Nanobody variants against a four-helix bundle copper-binding protein

Target, a four-helix bundle copper-binding protein from Bacillaceae: MAIERDKNIIELCISCKDMCADWLEEHNIKSPLQASNDCEKLMLECYDICSYTITALQRETPFAKEICQLCELICESCGNECTSSDSTQTQKCADLCYEVAESCRIRLF

Starting nanobody (VHH), numbered sequentially along the chain: QVQLVESGGGLVQAGGSLRLSCAASGFSFDVSVMYWYRQAPGKEREWVAAITGITGYAEYADSVKGRFTISRDNAKNTVYLQMNSLKPEDTAVYYCYVKGKNDYWGQGTQVTVSA

Predicted starting complex, target first:
């Protein structure tokens, strides 16, 4: 029930965090100062919020609702900014960001 | 080009069953959360069910829990809604939906449940 729903979000956040990390490595972005456009900045944000959401849900945070609301917002924004017709890797990241965002959204229904 | 096409609607007696299908194309179906919504005459569109892509986790509106089952077949790029124990209150146009950069809706399929 709540455990199973949050396991789903944790699993998706792990996948998204790993894909964001791979994307950032391929683009040589290791810190916020290296990010030069909105997609790069939001990829870093998405990596960070997914990482935090994983550990927060694993420890059964009393702030799960608020954390998932923020995770939804950031991941949707990352999907919007990183949608690309020219890069398969970037589009895969954007698609997974949307899946995380939508999984967080259905938690709040 | 994102395309969602619903089918399987029809007229059924209360207590009956229907299975809706939504054929999807033009996006990464395997990693997309797929939704069913419905809209009764004179009412706002309301959420019915959702299923995640990677994990296959399904969630339902309270009004349909235990009666409806959402499922997906990633090999066919198709999402389904099995509707059992139908009630007249379930009468609506049922829409398939996916969220990406835009909101993408199917054309809808009519379900009519007679007393």

All structures and binding effects here come from computed models of the complex, not from measurement.

1. Annotation for Tyr57Glu/Lys101Ser: predicted to be strongly affinity-reducing. In the starting nanobody, which is the first working design, CDR2 Tyr57 lies against target Arg5 and Asn8. CDR3 Lys101 rests on target Thr83 and has a backbone hydrogen bond with target Tyr98. The variant cannot be placed reliably on the target, so its contacts are unknown and neither mutation can be singled out.

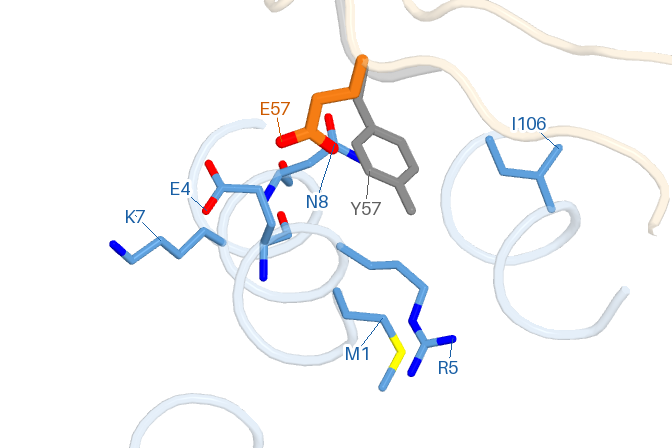
Tyr57Glu overlaid on the starting pose near target Glu4, Arg5 and Asn8, with the old side chain gray, the new one orange and target residues blue. The close-ups each come from a single predicted structure, whose polar contacts are dashed; only those that persist from model to model count as bonds in the text.

2. Lys99Arg/Lys101Asn greatly weakens predicted binding. Binder Lys99, in CDR3, forms a salt bridge with target Glu76 and leans on target Glu102. Arginine keeps that positive charge, while asparagine removes the one at binder position 101. Losing a charge could matter beside such an acidic surface, but the model offers no dependable pose in which to check.

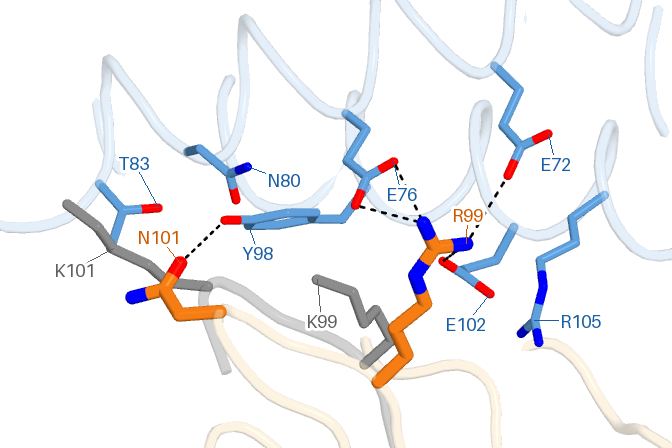
Lys99Arg/Lys101Asn with target Glu76, Thr83, Tyr98 and Glu102.

3. The Ser32Asn variant is predicted to bind the target far worse. Serine and asparagine alike only graze target Glu99 from this CDR1 position, so the local contacts do not explain the drop. Nearby, binder Ser28 loses its packing against target Asp95, which suggests that the larger side chain disturbs how the loop sits.

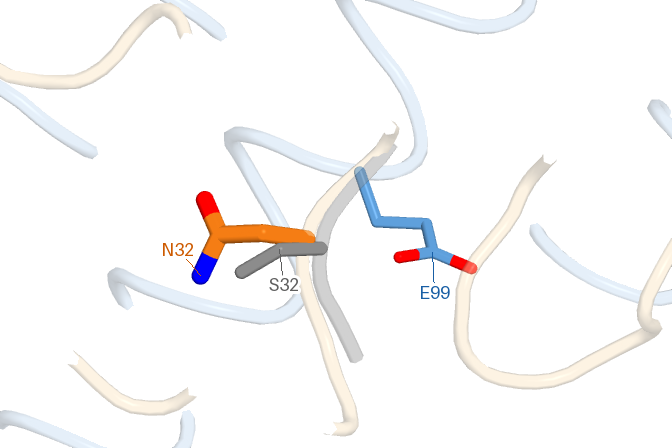
Ser32Asn beside target Glu99.

4. Predicted binding verdict, Gly53Thr/Tyr57Gly in the binder: much worsened. Gly53 of CDR2 has a backbone hydrogen bond with target Glu99, and threonine adds a branched side chain at this close approach. Glycine at binder position 57 removes the ring that covers target Arg5 and Asn8. Either change could be costly, and no trustworthy pose emerges.

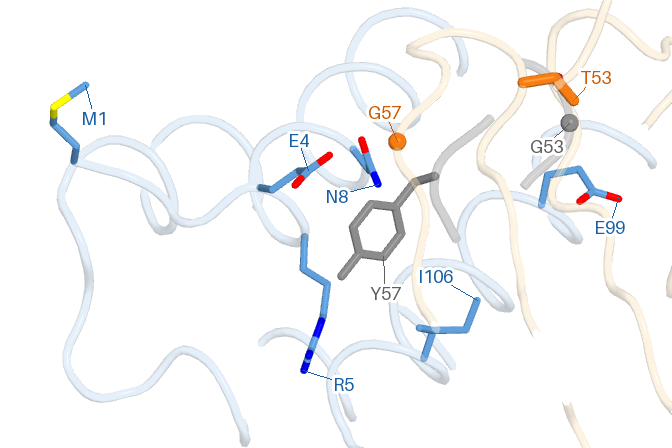
Gly53Thr/Tyr57Gly with target Arg5, Asn8 and Glu99.

5. If I had to sum up the prediction for Lys99Arg in a word, it'd be worse. Arginine keeps the salt bridge to target Glu76 and adds bridges to target Glu72 and Glu102, but it also comes close to the positive target Arg105. Binder Tyr37 gains a hydrogen bond to that same residue, while binder Tyr35 stops packing against it and binder Ser28 eases off target Asp95. Repulsion and these shifts may outweigh the added ion pairs.

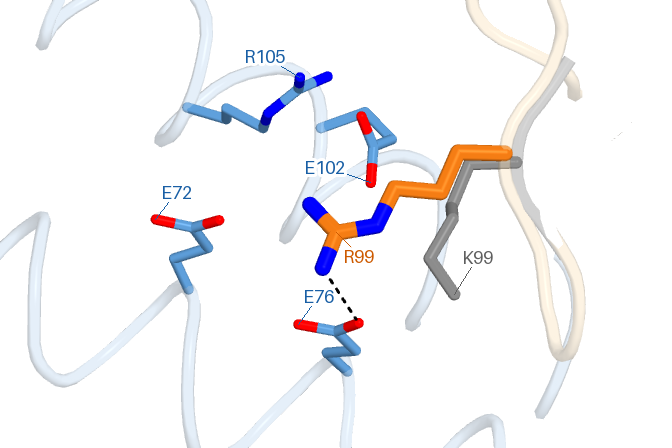
Lys99Arg among target Glu72, Glu76, Glu102 and Arg105.

6. With Tyr35Arg/Gly100Leu in place, the binder is predicted to fall far short of the working design. Tyr35 of CDR1 hydrogen-bonds to target Glu102 and Arg105, and fits against them and target Ile106 and Phe109. Arginine pairs with Glu102 and still reaches Phe109, but it gives up Ile106 and brings a like charge near Arg105. Binder Leu100 settles on target Tyr98, and binder Asp30 gains a salt bridge to target Lys92. Losing the tyrosine is a plausible cause, though the two mutations are not separated.

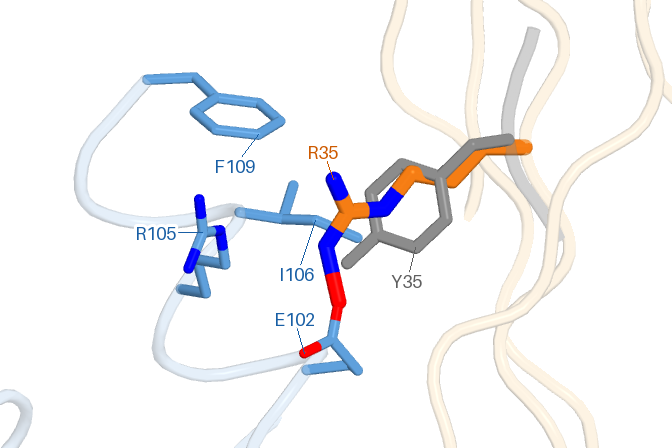
Tyr35Arg with target Glu102, Arg105, Ile106 and Phe109.

7. Annotation for Ser32Arg: sharply affinity-reducing in the model. Where serine only brushes target Glu99, arginine stretches across target Asp95 and Tyr98 without forming a salt bridge. Binder Ser28 loses its packing on Asp95, as it does with Ser32Asn. Both results suggest that a small residue at position 32 helps CDR1 seat itself.

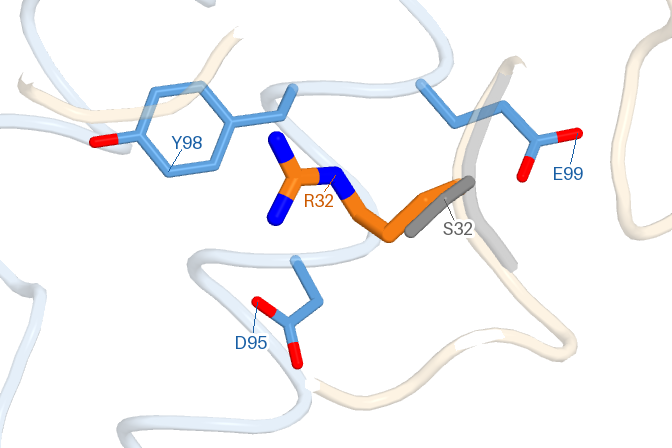
Ser32Arg with target Asp95, Tyr98 and Glu99.

8. Tyr57Phe weakens predicted binding. The ring still covers target Arg5 and Asn8 and now meets target Glu4 too, while binder Tyr35 loses its packing against target Arg105. The only chemical difference is the hydroxyl, which may suit this polar patch. It has no identified hydrogen bond to the target, however, so the contacts give no clear explanation.

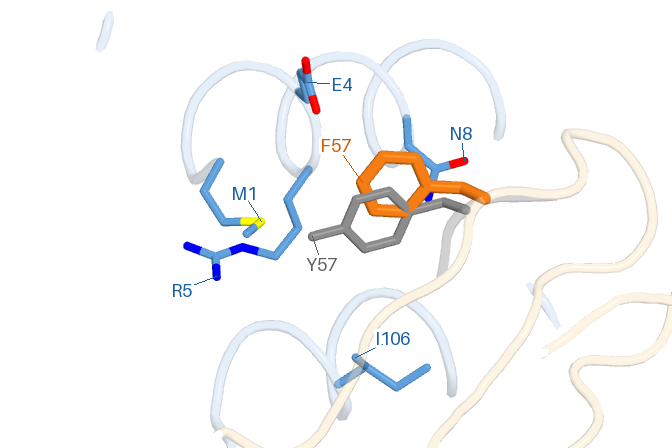
Tyr57Phe with target Glu4, Arg5 and Asn8.

9. The Ile54Tyr/Lys99His variant is expected to bind the target much worse. Ile54 of CDR2 nestles against target Leu12 and Glu99, with a backbone hydrogen bond to the latter. Tyrosine may be too bulky there, and a mostly neutral histidine is a poor substitute in the salt bridge to target Glu76. Both ideas remain conjecture because the variant has no well-defined binding mode.

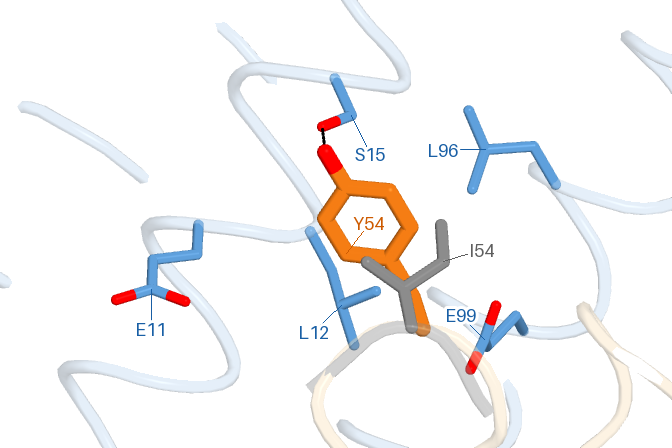
Ile54Tyr with target Glu11, Leu12, Leu96 and Glu99.

10. Computed binding verdict, Val31Ile/Thr55Phe in the binder: greatly worsened. Val31 of CDR1 touches target Asp95, while Thr55 of CDR2 hydrogen-bonds to target Asn8 and sits against target Glu11 and Leu12. Both replacements add bulk, and phenylalanine lacks the threonine hydroxyl. The modelled complex is too uncertain to show what becomes of these contacts.

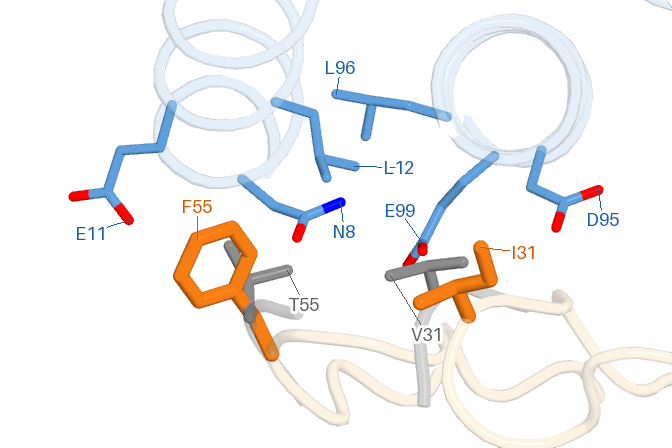
Val31Ile/Thr55Phe with target Asn8, Glu11, Leu12 and Asp95.

11. Summed up briefly, the prediction for Tyr35Arg/Gly100Thr is far worse. Binder Gly100 makes only glancing contact with target Asn80 and Tyr98, so there is little to lose there, whereas binder Tyr35 is closely engaged. No reliable pose results. Both variants carrying Tyr35Arg drop steeply, which casts suspicion on it, although each also alters position 100.

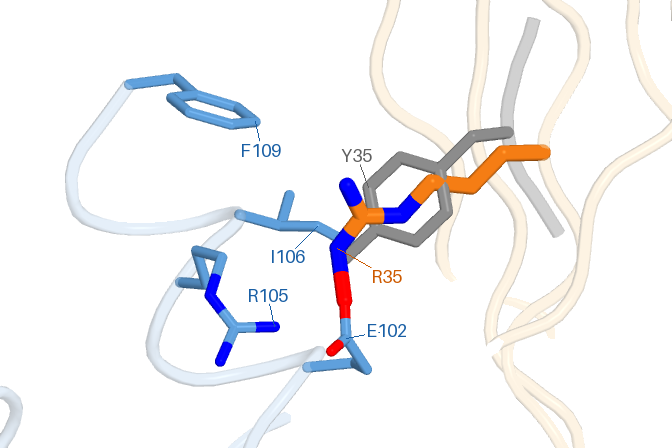
Tyr35Arg near target Glu102, Arg105, Ile106 and Phe109.

12. With Thr52Ser/Ile54Thr in place, the binder is predicted to outbind the working design. In CDR2, Thr52 only skims the target, whereas Ser52 hydrogen-bonds to target Glu99. Binder Thr54 keeps the contact with target Leu12 and the backbone bond to Glu99, and trades packing on that glutamate for another hydrogen bond. Elsewhere, binder Tyr57 reaches target Glu4 and binder Tyr35 loses its packing on target Arg105. Well-placed hydroxyls probably suit the carboxylate better than hydrocarbon does, though neither mutation can take the credit alone. Both enter the working design.

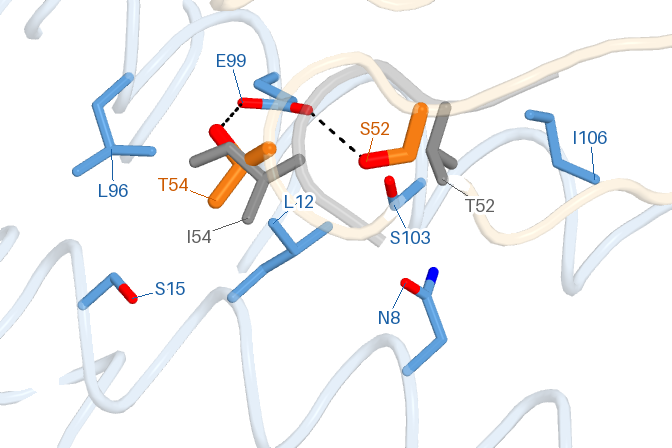
Thr52Ser/Ile54Thr with target Asn8, Leu12, Glu99 and Ser103.

13. Annotation for Val33Thr/Gly53Tyr: computed to be strongly affinity-reducing. Val33 of CDR1 lies against target Glu99 and Glu102, and threonine exchanges that packing for a hydrogen bond to Glu99. Binder Tyr53 loses the glycine's backbone bond and finds no lasting partner. Binder Ser28 and Val31 both leave target Asp95, while binder Tyr37, Trp47 and Tyr57 pick up target Glu102, Ile106 and Lys7, respectively. The nanobody seems to shift at the expense of its CDR1 contacts.

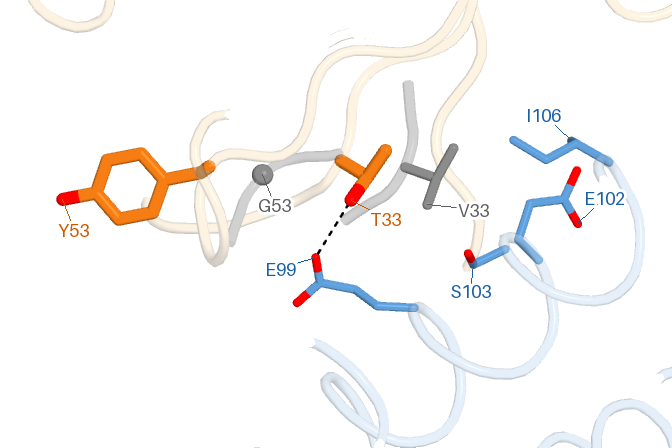
Val33Thr/Gly53Tyr with target Glu99, Glu102, Ser103 and Ile106.

14. Lys101Trp weakens binding in the model. The backbone hydrogen bond with target Tyr98 survives, and the indole adds packing against target Asn80, so the contacts do not account for the decline. One possibility is that the lysine's charge helps near an acidic target even without a direct salt bridge.

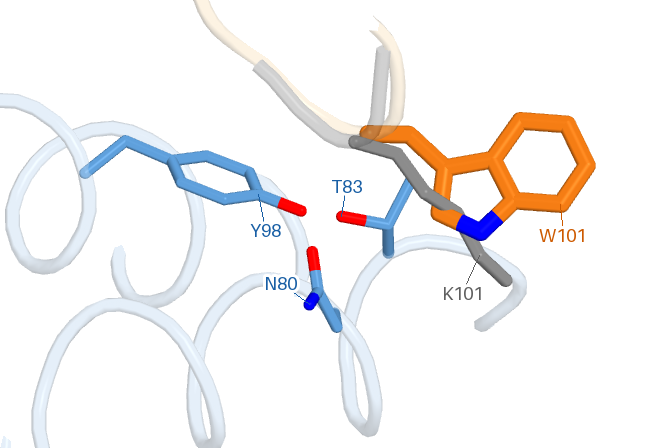
Lys101Trp with target Asn80, Thr83 and Tyr98.

15. The Ser32Asn/Lys101Leu variant is predicted to bind the target worse. Binder Asn32 again hardly meets target Glu99, and binder Ser28 again loses its packing on target Asp95, although binder Val31 gains target Leu96. Binder Leu101 rests on target Asn80 but lacks both the lysine's charge and its backbone bond with target Tyr98. Either mutation could contribute.

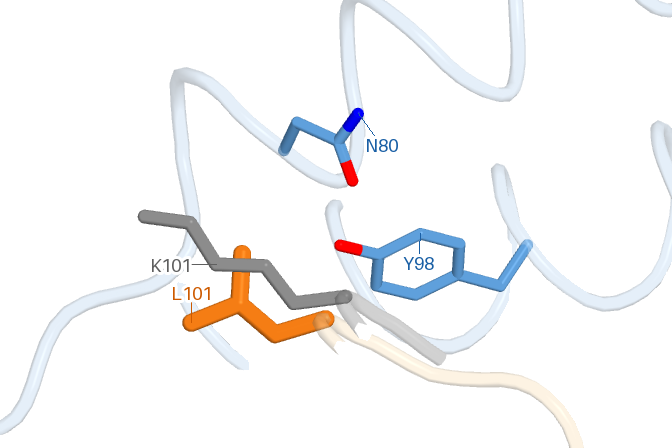
Lys101Leu with target Asn80 and Tyr98.

16. Modelled binding verdict, Thr55Asn/Tyr57Trp in the binder: worsened. Binder Asn55 hydrogen-bonds to target Glu11 as well as Asn8, but gives up the threonine's packing on target Glu11 and Leu12. Binder Trp57 keeps target Glu4 and Asn8 and loses Arg5. The bond from binder Ser52 to target Glu99 also disappears, as does the packing of binder Ser28 on target Asp95. The added polar contact apparently fails to repay a looser fit.

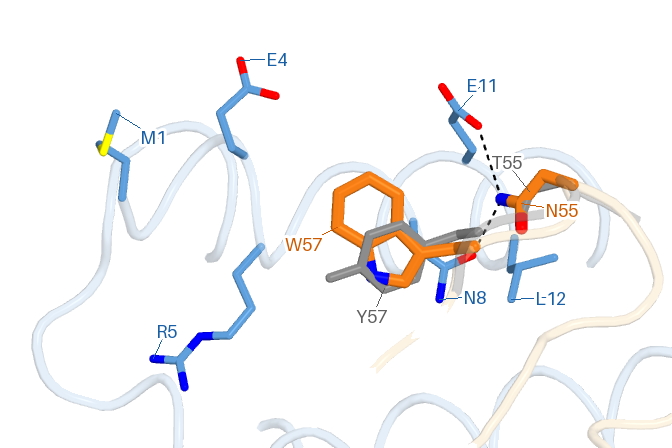
Thr55Asn/Tyr57Trp with target Glu4, Arg5, Asn8, Glu11 and Leu12.

17. In a word, the prediction for Thr55Phe is worse. The ring still lies against target Glu11 and Leu12 but cannot hydrogen-bond to target Asn8. Binder Ser52 switches from target Glu99 to Asn8, binder Tyr57 exchanges target Glu4 for Lys7, and binder Ser28 loses its packing on target Asp95. Together with the asparagine variant, this suggests that threonine fits because it both bonds and packs in little space.

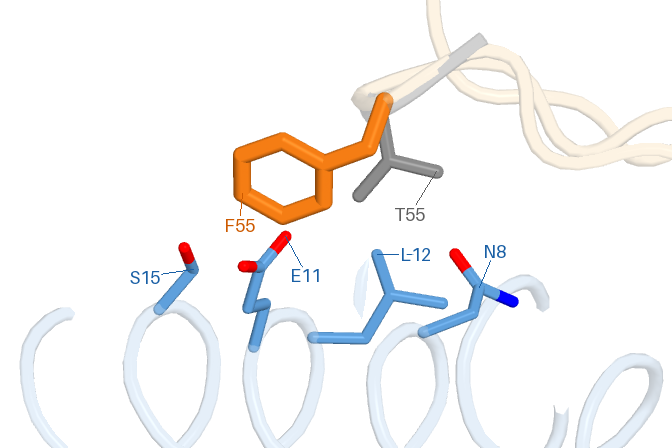
Thr55Phe with target Asn8, Glu11, Leu12 and Ser15.

18. With Gly100Lys in place, the binder is expected to outbind the working design. The CDR3 glycine scarcely reaches target Asn80 and Tyr98, whereas lysine lies along Tyr98 and forms a salt bridge with target Asp95. Its aliphatic stem plausibly suits the ring and its charged tip the carboxylate, and no contact is lost elsewhere. Gly100Lys joins Thr52Ser/Ile54Thr in the working design.

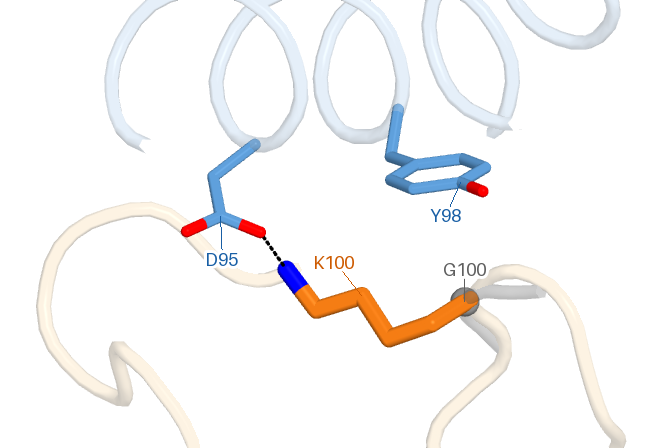
Gly100Lys with target Asp95 and Tyr98.

19. Annotation for Gly53Arg: predicted to be strongly affinity-reducing. Arginine presses against target Glu99 and forms a salt bridge with it, but the backbone hydrogen bond to that residue is lost. Variants with threonine or tyrosine here also fare badly, albeit alongside other mutations. Glycine probably allows a close approach or a loop shape that a complementary charge cannot replace.

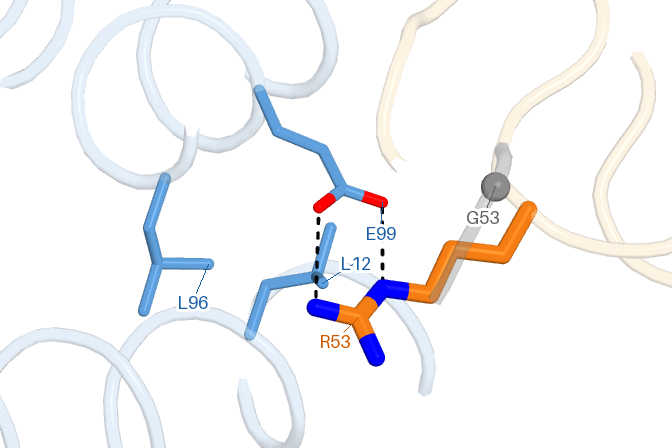
Gly53Arg with target Leu12, Leu96 and Glu99.

The best design overall carries Thr52Ser/Ile54Thr/Gly100Lys. It is predicted to bind far better than the starting nanobody, and its interface is modelled with confidence.

Final sequence: QVQLVESGGGLVQAGGSLRLSCAASGFSFDVSVMYWYRQAPGKEREWVAAISGTTGYAEYADSVKGRFTISRDNAKNTVYLQMNSLKPEDTAVYYCYVKKKNDYWGQGTQVTVSA

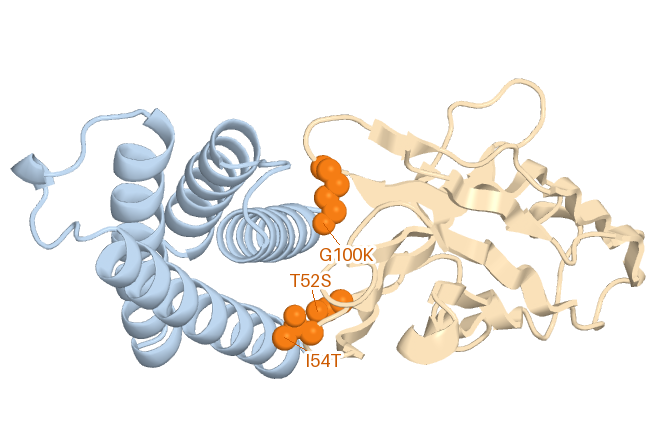
The whole final complex, with the target pale blue, the binder pale orange and the side chains of Thr52Ser/Ile54Thr/Gly100Lys as orange spheres.

On this largely acidic helical surface, the predictions favor a compact, polar CDR2 around target Glu99. Binder Ser52 and Thr54 offer it hydroxyls, and Gly53 and Thr54 bond to it through the backbone. Beside them, the models prefer threonine at binder position 55 for target Asn8, Glu11 and Leu12, and tyrosine at position 57 for target Glu4, Arg5 and Asn8.

In CDR3 they favor lysines, with binder Lys99 pairing with target Glu76, binder Lys100 with target Asp95, and binder Lys101 keeping its backbone bond with target Tyr98. In CDR1 they favor a small residue at position 32, and the best model keeps binder Ser28 and Val31 on target Asp95 and binder Val33 against target Glu99 and Glu102. Binder Tyr35 combines hydrogen bonds to target Glu102 and Arg105 with packing on the hydrophobic target Ile106 and Phe109, a patch that binder Trp47, Ala50 and Glu59 also touch.

The predictions argue against larger side chains at binder positions 32, 53 and 55, against arginine at 99 and probably at 35, both near target Arg105, and against replacing binder Tyr57 or Lys101. An extra salt bridge or hydrogen bond is not enough by itself: the favored designs add such contacts while preserving the existing hold on target Asp95 and Glu99.